An aspartate on a target loop stands out at this site, held by hydrogen bonds from the binder's CDR3. The target is a bacterial protein of the glyoxalase/bleomycin resistance/dioxygenase superfamily, and the binder is a nanobody.

Target sequence: MKIEHVAIWVKDLETTRKFYQKYFKASVNDLYHNATKGFTSYFLTFESGARLEIMQRTDIVIGHEADSLGWAHIAFSVGSKEQVVALTERLVADGYACLNGPRLTGDGYFESVVEDPEKNLIEITE

Starting nanobody: EVQLVESGGGLVQPGGSLRLSCAASGFTLRYWGMSWVRQAPGKGLEWIGRILGFGGTDYNPSLQSLVTISRDNSKNTLYLQMNSLRAEDTATYYCARIPPRSVSSYDYWGQGTTVTVSS

Predicted starting complex, target first:
Amino acid sequence: MKIEHVAIWVKDLETTRKFYQKYFKASVNDLYHNATKGFTSYFLTFESGARLEIMQRTDIVIGHEADSLGWAHIAFSVGSKEQVVALTERLVADGYACLNGPRLTGDGYFESVVEDPEKNLIEITE
Amino acid sequence: EVQLVESGGGLVQPGGSLRLSCAASGFTLRYWGMSWVRQAPGKGLEWIGRILGFGGTDYNPSLQSLVTISRDNSKNTLYLQMNSLRAEDTATYYCARIPPRSVSSYDYWGQGTTVTVSS
């Protein structure tokens, strides 16, 4: 079996879509909208074929607390240490936070930890 | 081993300024998020601010006009500049390291350095 997709609730669907397209090379399907339920979504497809569903619903407005139980991050393999550094520097230059790294972790990965536009955690690894 | 050693505390007059240092060893400070936290006598911990692993600072809104966090990567040292000090700024000041994948918890603390603001 494989993970076909994971999903996140977001407040600003279009900003989130543009972010993953710009920095992580996502392809996007047509917008799905269910007016009766106040629900809107995109599926973002990455080069590997794995997908991220980004979802918005008008009644979903409470964010997660920092450092709480639940899904912690998603990780993107970008191919090399040089690509980890380059993408991290580009994100920081464009105003996104880098919380840790780029560095070699104790378990042998070269990675950084950054935030998306809504402060969801992303690992960028080689 | 990871160590954090604060220094630069002492007695200072009201209205004065002070720069605290946090010498880090056992890791490369450049790549880690770090916070300054203080504890006034008989009070709980109060977060002052943080510097991110790659750029950026965030401050407690009530203190942001009075403090500046910086670091010197060549000396592996974190700094807290404090201005316009008042008696209520009397506290023990700690630096603390933010673990990977965390935003508000700490895996290592320094011993603290005491600042007393008194005439």

Numbering is sequential along each chain and follows no antibody scheme. The aspartate is target Asp67. Elsewhere, CDR1 and CDR2 lie along the target stretch from Ala97 to Arg103, and binder Arg101 forms salt bridges with target Glu111 and Glu123.

All structures and effects on binding here are computed, not measured. Each round mutates the reference, meaning the best design so far, and is judged against it.

## Round 1: F54E

How would you characterise the impact of F54E on the bound state?

Result: Its predicted stability is about the same, and the reference stays. In CDR2, Phe54 rests against target Thr88, Glu89, Val92, Cys98 and Pro102, whereas glutamate reaches only Val92 and Cys98. The ring's broader coverage apparently adds little here.

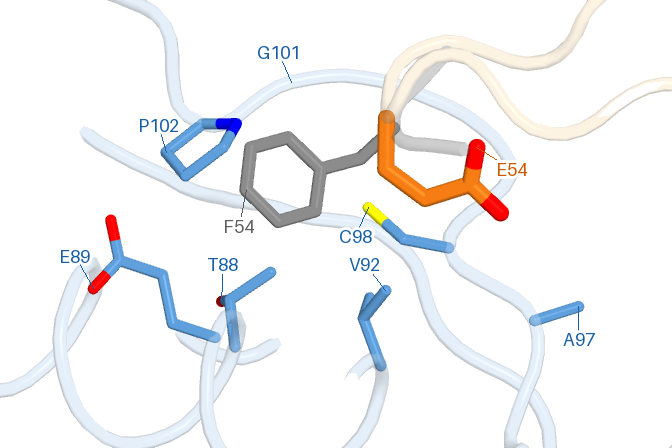
F54E, with the old side chain in gray, the new one in orange, and target residues including Glu89, Val92 and Cys98 in blue. Only one of the repeated predictions is pictured each time, with dashes for its possible hydrogen bonds; the text follows the consensus of the predictions, so the two can differ.

## Round 2: S105E

What happens to binding if we go with S105E?

Result: Binding is predicted to weaken. Ser105 in CDR3 hydrogen-bonds through its backbone to target Asp67, and the glutamate variant cannot be placed reliably. Repulsion between neighbouring carboxylates is a plausible cause.

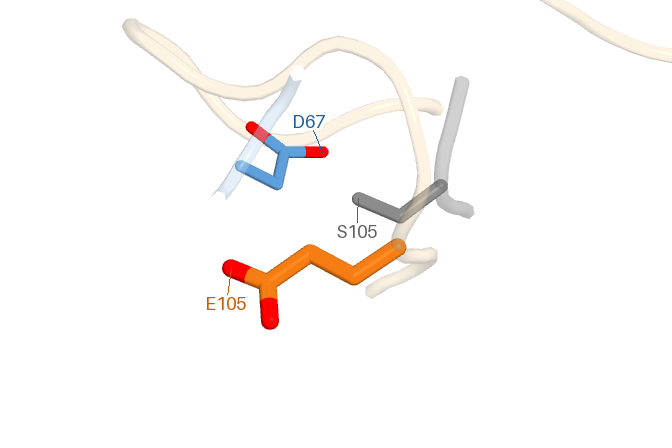
S105E beside target Asp67.

## Round 3: L52Q

Is binding to the target lower or higher after L52Q?

Result: Lower, by prediction. Leu52 in CDR2 sits against target Ala97 and Leu99, while glutamine leaves the binding mode uncertain. A polar amide probably makes a poor partner for these nonpolar side chains.

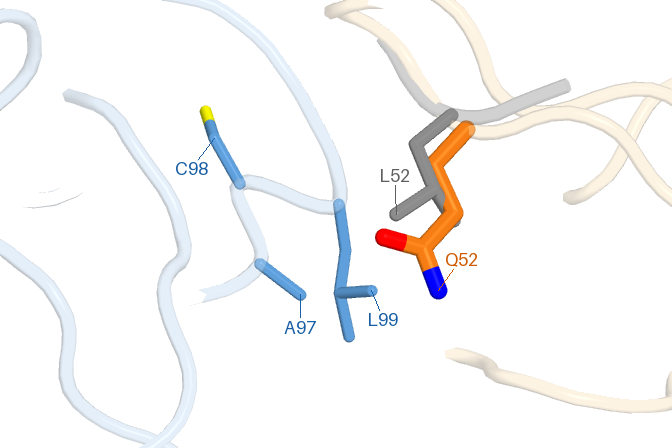
L52Q with target Ala97, Cys98 and Leu99.

## Round 4: S102N

If S102N were made, would binding suffer?

Result: Yes, it is expected to. Ser102 in CDR3 hydrogen-bonds to target Asp67, and no dependable complex emerges with asparagine. An amide can also donate hydrogen bonds, but its size and geometry may not suit this spot.

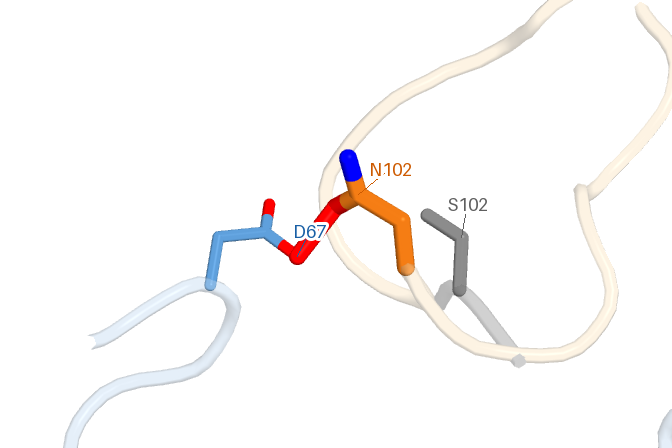
S102N near target Asp67.

## Round 5: V103P

Is the effect of V103P on affinity positive, negative or null?

Result: The computed effect is positive, and V103P joins the reference. Val103 in CDR3 touches target Ala66 and makes a backbone hydrogen bond to Asp67. Proline instead leans on target Leu99, and binder Ser102 also loses its bond to Asp67. The new nonpolar contact, perhaps with a stiffer loop, seems to outweigh these losses.

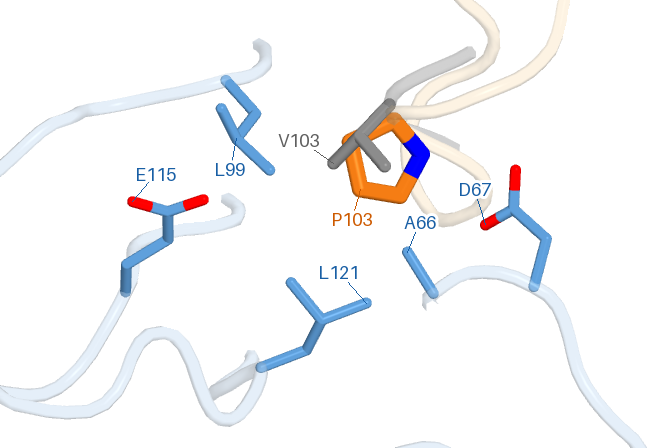
V103P among target residues including Ala66, Asp67 and Leu99.

## Round 6: P100Q

Would you keep the P100Q variant or drop it?

Result: Drop it; predicted binding suffers greatly. Pro100 in CDR3 lies against target Asn100, and the glutamine variant finds no convincing fit. The proline ring may both supply that contact and shape the loop.

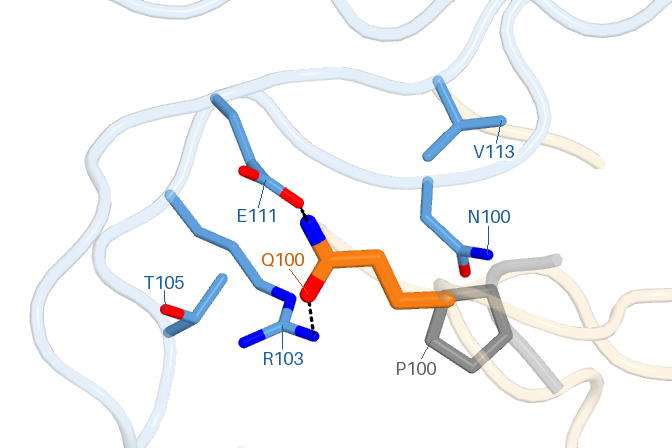
P100Q with target Asn100, Arg103, Glu111 and their neighbours.

## Round 7: S102Y

How does S102Y affect the bound state?

Result: The modelled complex is strongly destabilised. Binder Ser102 now only grazes target Asp67, yet with tyrosine the nanobody has no reliable placement. There may be too little room for an aromatic ring.

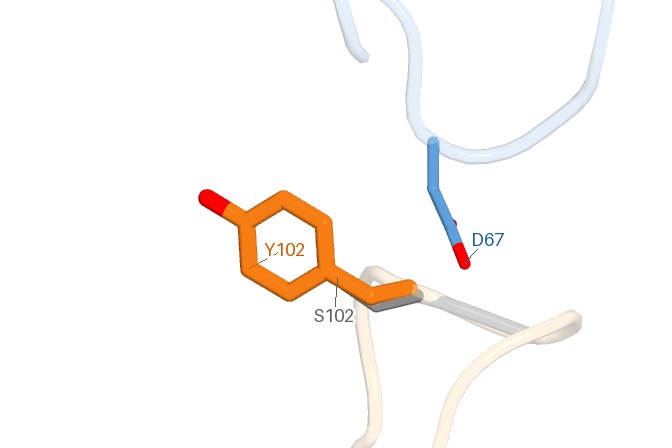
S102Y beside target Asp67.

## Round 8: S102K

What happens to binding with S102K?

Result: It gets weaker in the prediction. The binder's lysine lies against target Asp67, which serine hardly reaches. Closer contact with an opposite charge looks attractive, so the contacts do not explain this loss.

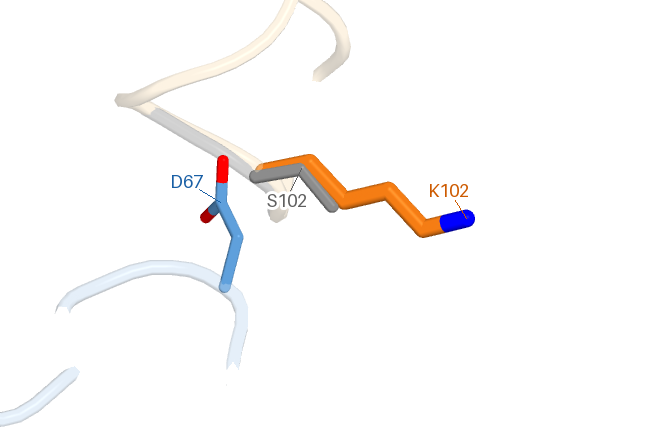
S102K next to target Asp67.

## Round 9: G33R

Is binding lower or higher after G33R?

Result: Predicted binding is much lower. Gly33 in CDR1 just brushes target Leu99, and arginine yields no trustworthy arrangement. A long, charged side chain probably crowds this nonpolar part of the interface.

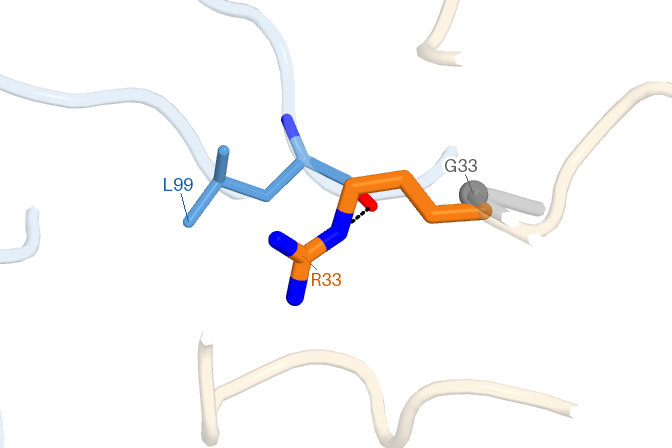
G33R near target Leu99.

## Round 10: Y31A

Would binding suffer if Y31A were made?

Result: Yes, computed binding suffers. Tyr31 in CDR1 shares a main-chain hydrogen bond with target Gly101 and rests on Gly101 and Arg103. With alanine the docking becomes uncertain, suggesting that a methyl group is too short to support this contact.

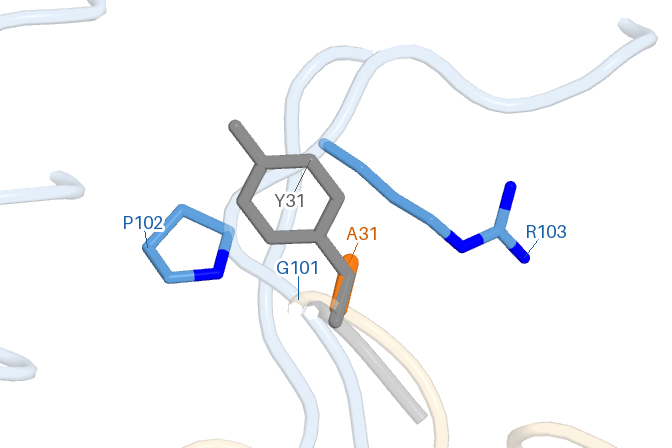
Y31A with target Gly101, Pro102 and Arg103.

## Round 11: G56Q

Does G56Q have a positive, negative or null effect on affinity?

Result: Positive, as modelled, so G56Q joins V103P in the reference. Gly56 in CDR2 has no consistent contact with the target. Glutamine hydrogen-bonds to the backbone of target Tyr96 and Cys98 and touches Ala97, while binder Tyr31 gains a backbone hydrogen bond to target Asn100. An amide that can reach exposed backbone plausibly helps seat the binder.

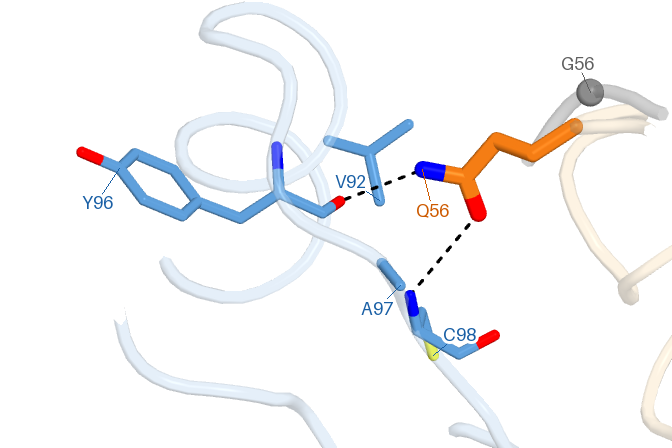
G56Q with target Val92, Tyr96, Ala97 and Cys98.

## Round 12: S104H

Would you keep S104H or drop it?

Result: Either way; predicted binding hardly shifts, and the reference retains serine. At this CDR3 position, both residues touch target Asp67 and bond to it through their backbone. Histidine adds contact with target Ala66, and binder Ser102 settles against Asp67, without evident benefit. The shared backbone bond may matter more than the side chain.

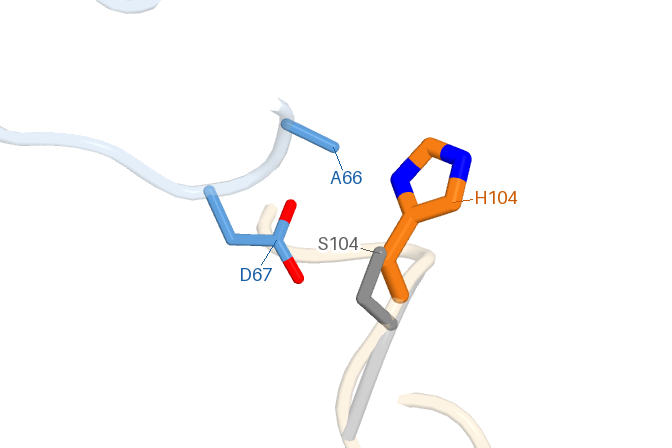
S104H beside target Ala66 and Asp67.

## Round 13: G53H

How would you describe the impact of G53H on the bound state?

Result: It is predicted to be severely destabilised. Gly53 in CDR2 makes only glancing contact with target Cys98, and the histidine variant has no well-defined binding mode. Its bulky, polar ring may not fit against the target loop.

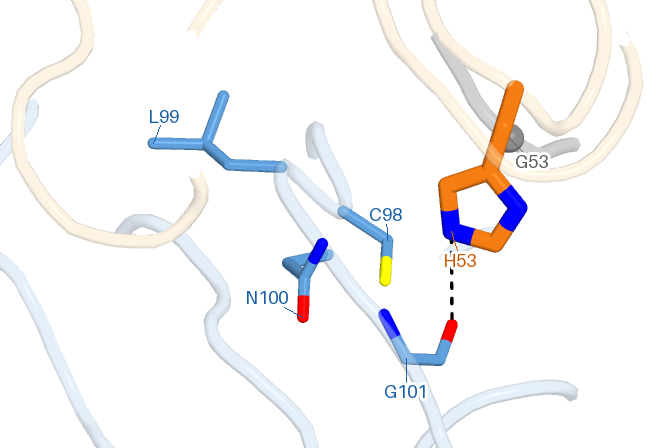
G53H with target Cys98, Leu99, Asn100 and Gly101.

## Round 14: S102G

What happens to binding if we choose S102G?

Result: Modelled binding weakens. Glycine, like serine, scarcely meets target Asp67, but binder Tyr31 loses its backbone bond to target Asn100. Since asparagine, tyrosine and lysine also fare worse, serine may suit CDR3 by being small without being as flexible as glycine.

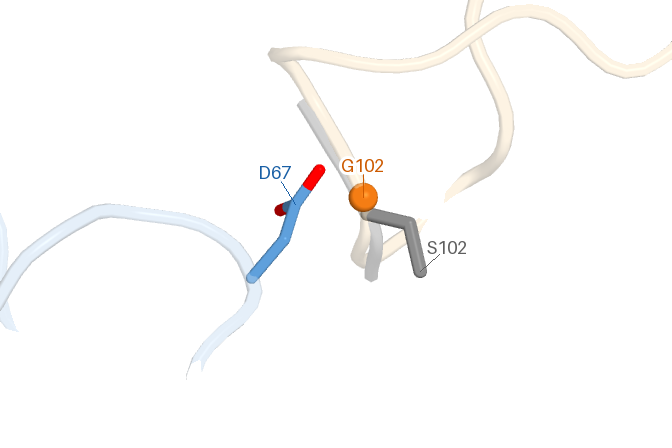
S102G near target Asp67.

## Round 15: Y31Q

After Y31Q, is binding lower or higher?

Result: Neither; the prediction is essentially the same, and binder Tyr31 stays. Glutamine gives up packing against target Gly101 and Pro102 but keeps the backbone bonds to Asn100 and Gly101 and the contact with Arg103. Taken with Y31A, this suggests that reaching Arg103 matters more than being aromatic.

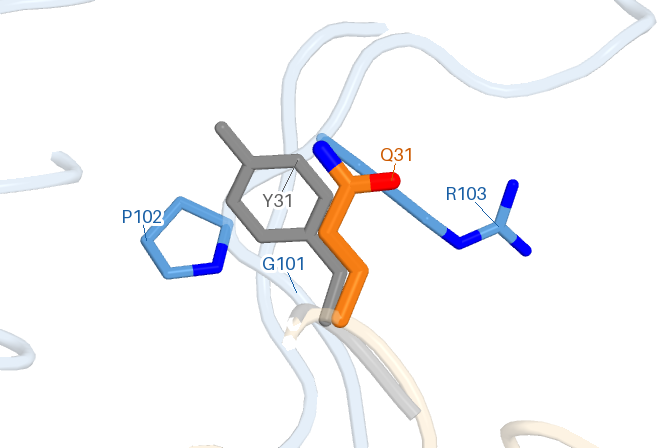
Y31Q alongside target Gly101, Pro102 and Arg103.

## Round 16: G53P

If G53P were made, would binding suffer?

Result: No, it is predicted to improve, and G53P enters the reference. Where the binder's glycine only skims target Cys98, proline nestles against target Leu99 and Asn100. Its compact ring probably fills space that histidine cannot fit into, and may also steady CDR2.

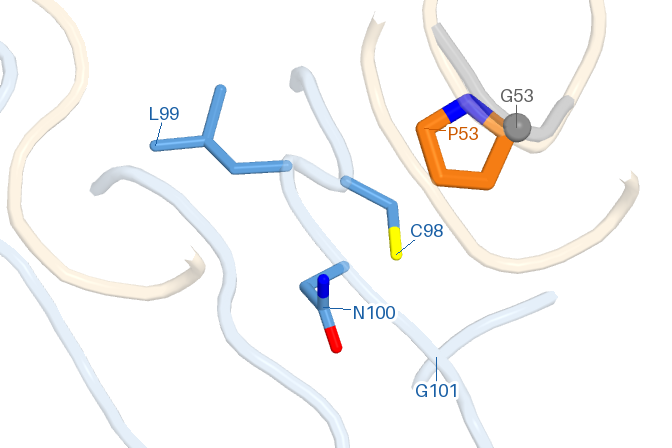
G53P with target Cys98, Leu99, Asn100 and Gly101.

## Round 17: P53N

Is the effect of P53N on affinity positive, negative or null?

Result: Strongly negative in the prediction, so binder Pro53 stays. Asparagine still touches target Asn100, adds Cys98 and hydrogen-bonds to the Gly101 backbone, but loses Leu99. The polar gain apparently cannot replace proline's nonpolar contact and rigidity.

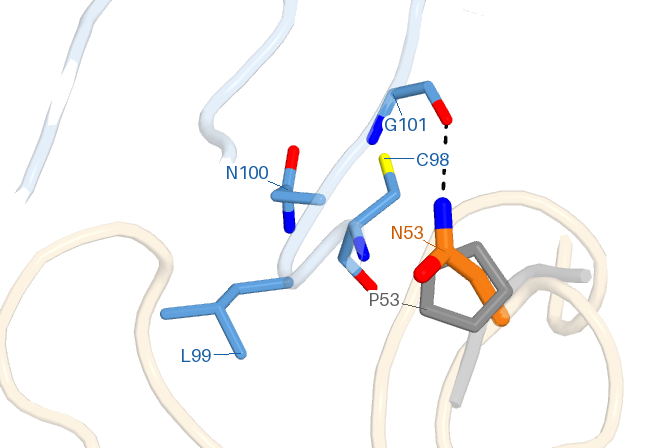
P53N beside target Cys98, Leu99, Asn100 and Gly101.

## What the predictions favor

The best design in the series carries G53P, G56Q and V103P. Its modelled interface is confident, and its predicted binding is far better than that of the start.

Final nanobody: EVQLVESGGGLVQPGGSLRLSCAASGFTLRYWGMSWVRQAPGKGLEWIGRILPFGQTDYNPSLQSLVTISRDNSKNTLYLQMNSLRAEDTATYYCARIPPRSPSSYDYWGQGTTVTVSS

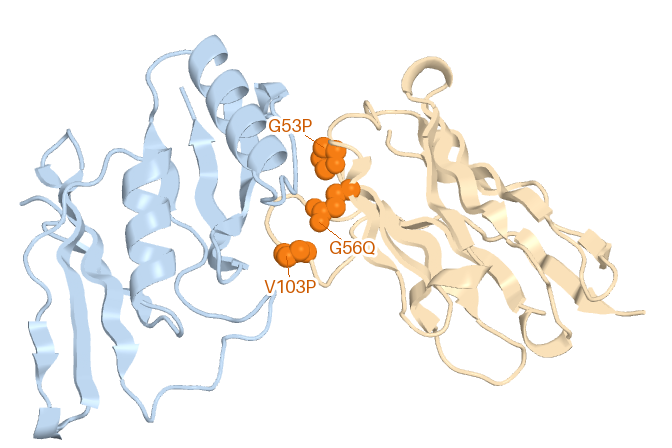
The final complex, with the target in pale blue, the binder in pale orange and the side chains that differ from the start as orange spheres.

The predictions favor compact, nonpolar side chains around target Leu99, supplied by binder Leu52, Pro53 and Pro103, with binder Pro100 against the adjacent Asn100. They also favor glutamine over glycine at binder position 56, although its contacts from round 11 are not seen in the final interface, leaving its role there uncertain.

Binder position 31 bonds through its backbone to target Asn100 and Gly101, and seems to need a side chain long enough to join binder Trp32 against target Arg103, as tyrosine and glutamine do. Binder Ser104 and Ser105 hold target Asp67, and serine is the best residue tried at binder position 102. Binder Arg101 keeps its salt bridges to target Glu111 and Glu123, though no mutation tests it or Trp32.

On the binder, glutamate at 54 and histidine at 104 are tolerated. The predictions argue against arginine at 33, histidine or asparagine at 53, glutamine at 52 or 100, alanine at 31, and an acid at 105 beside target Asp67. Overall, they favor a snug nonpolar fit around target Leu99, flanked by backbone hydrogen bonds.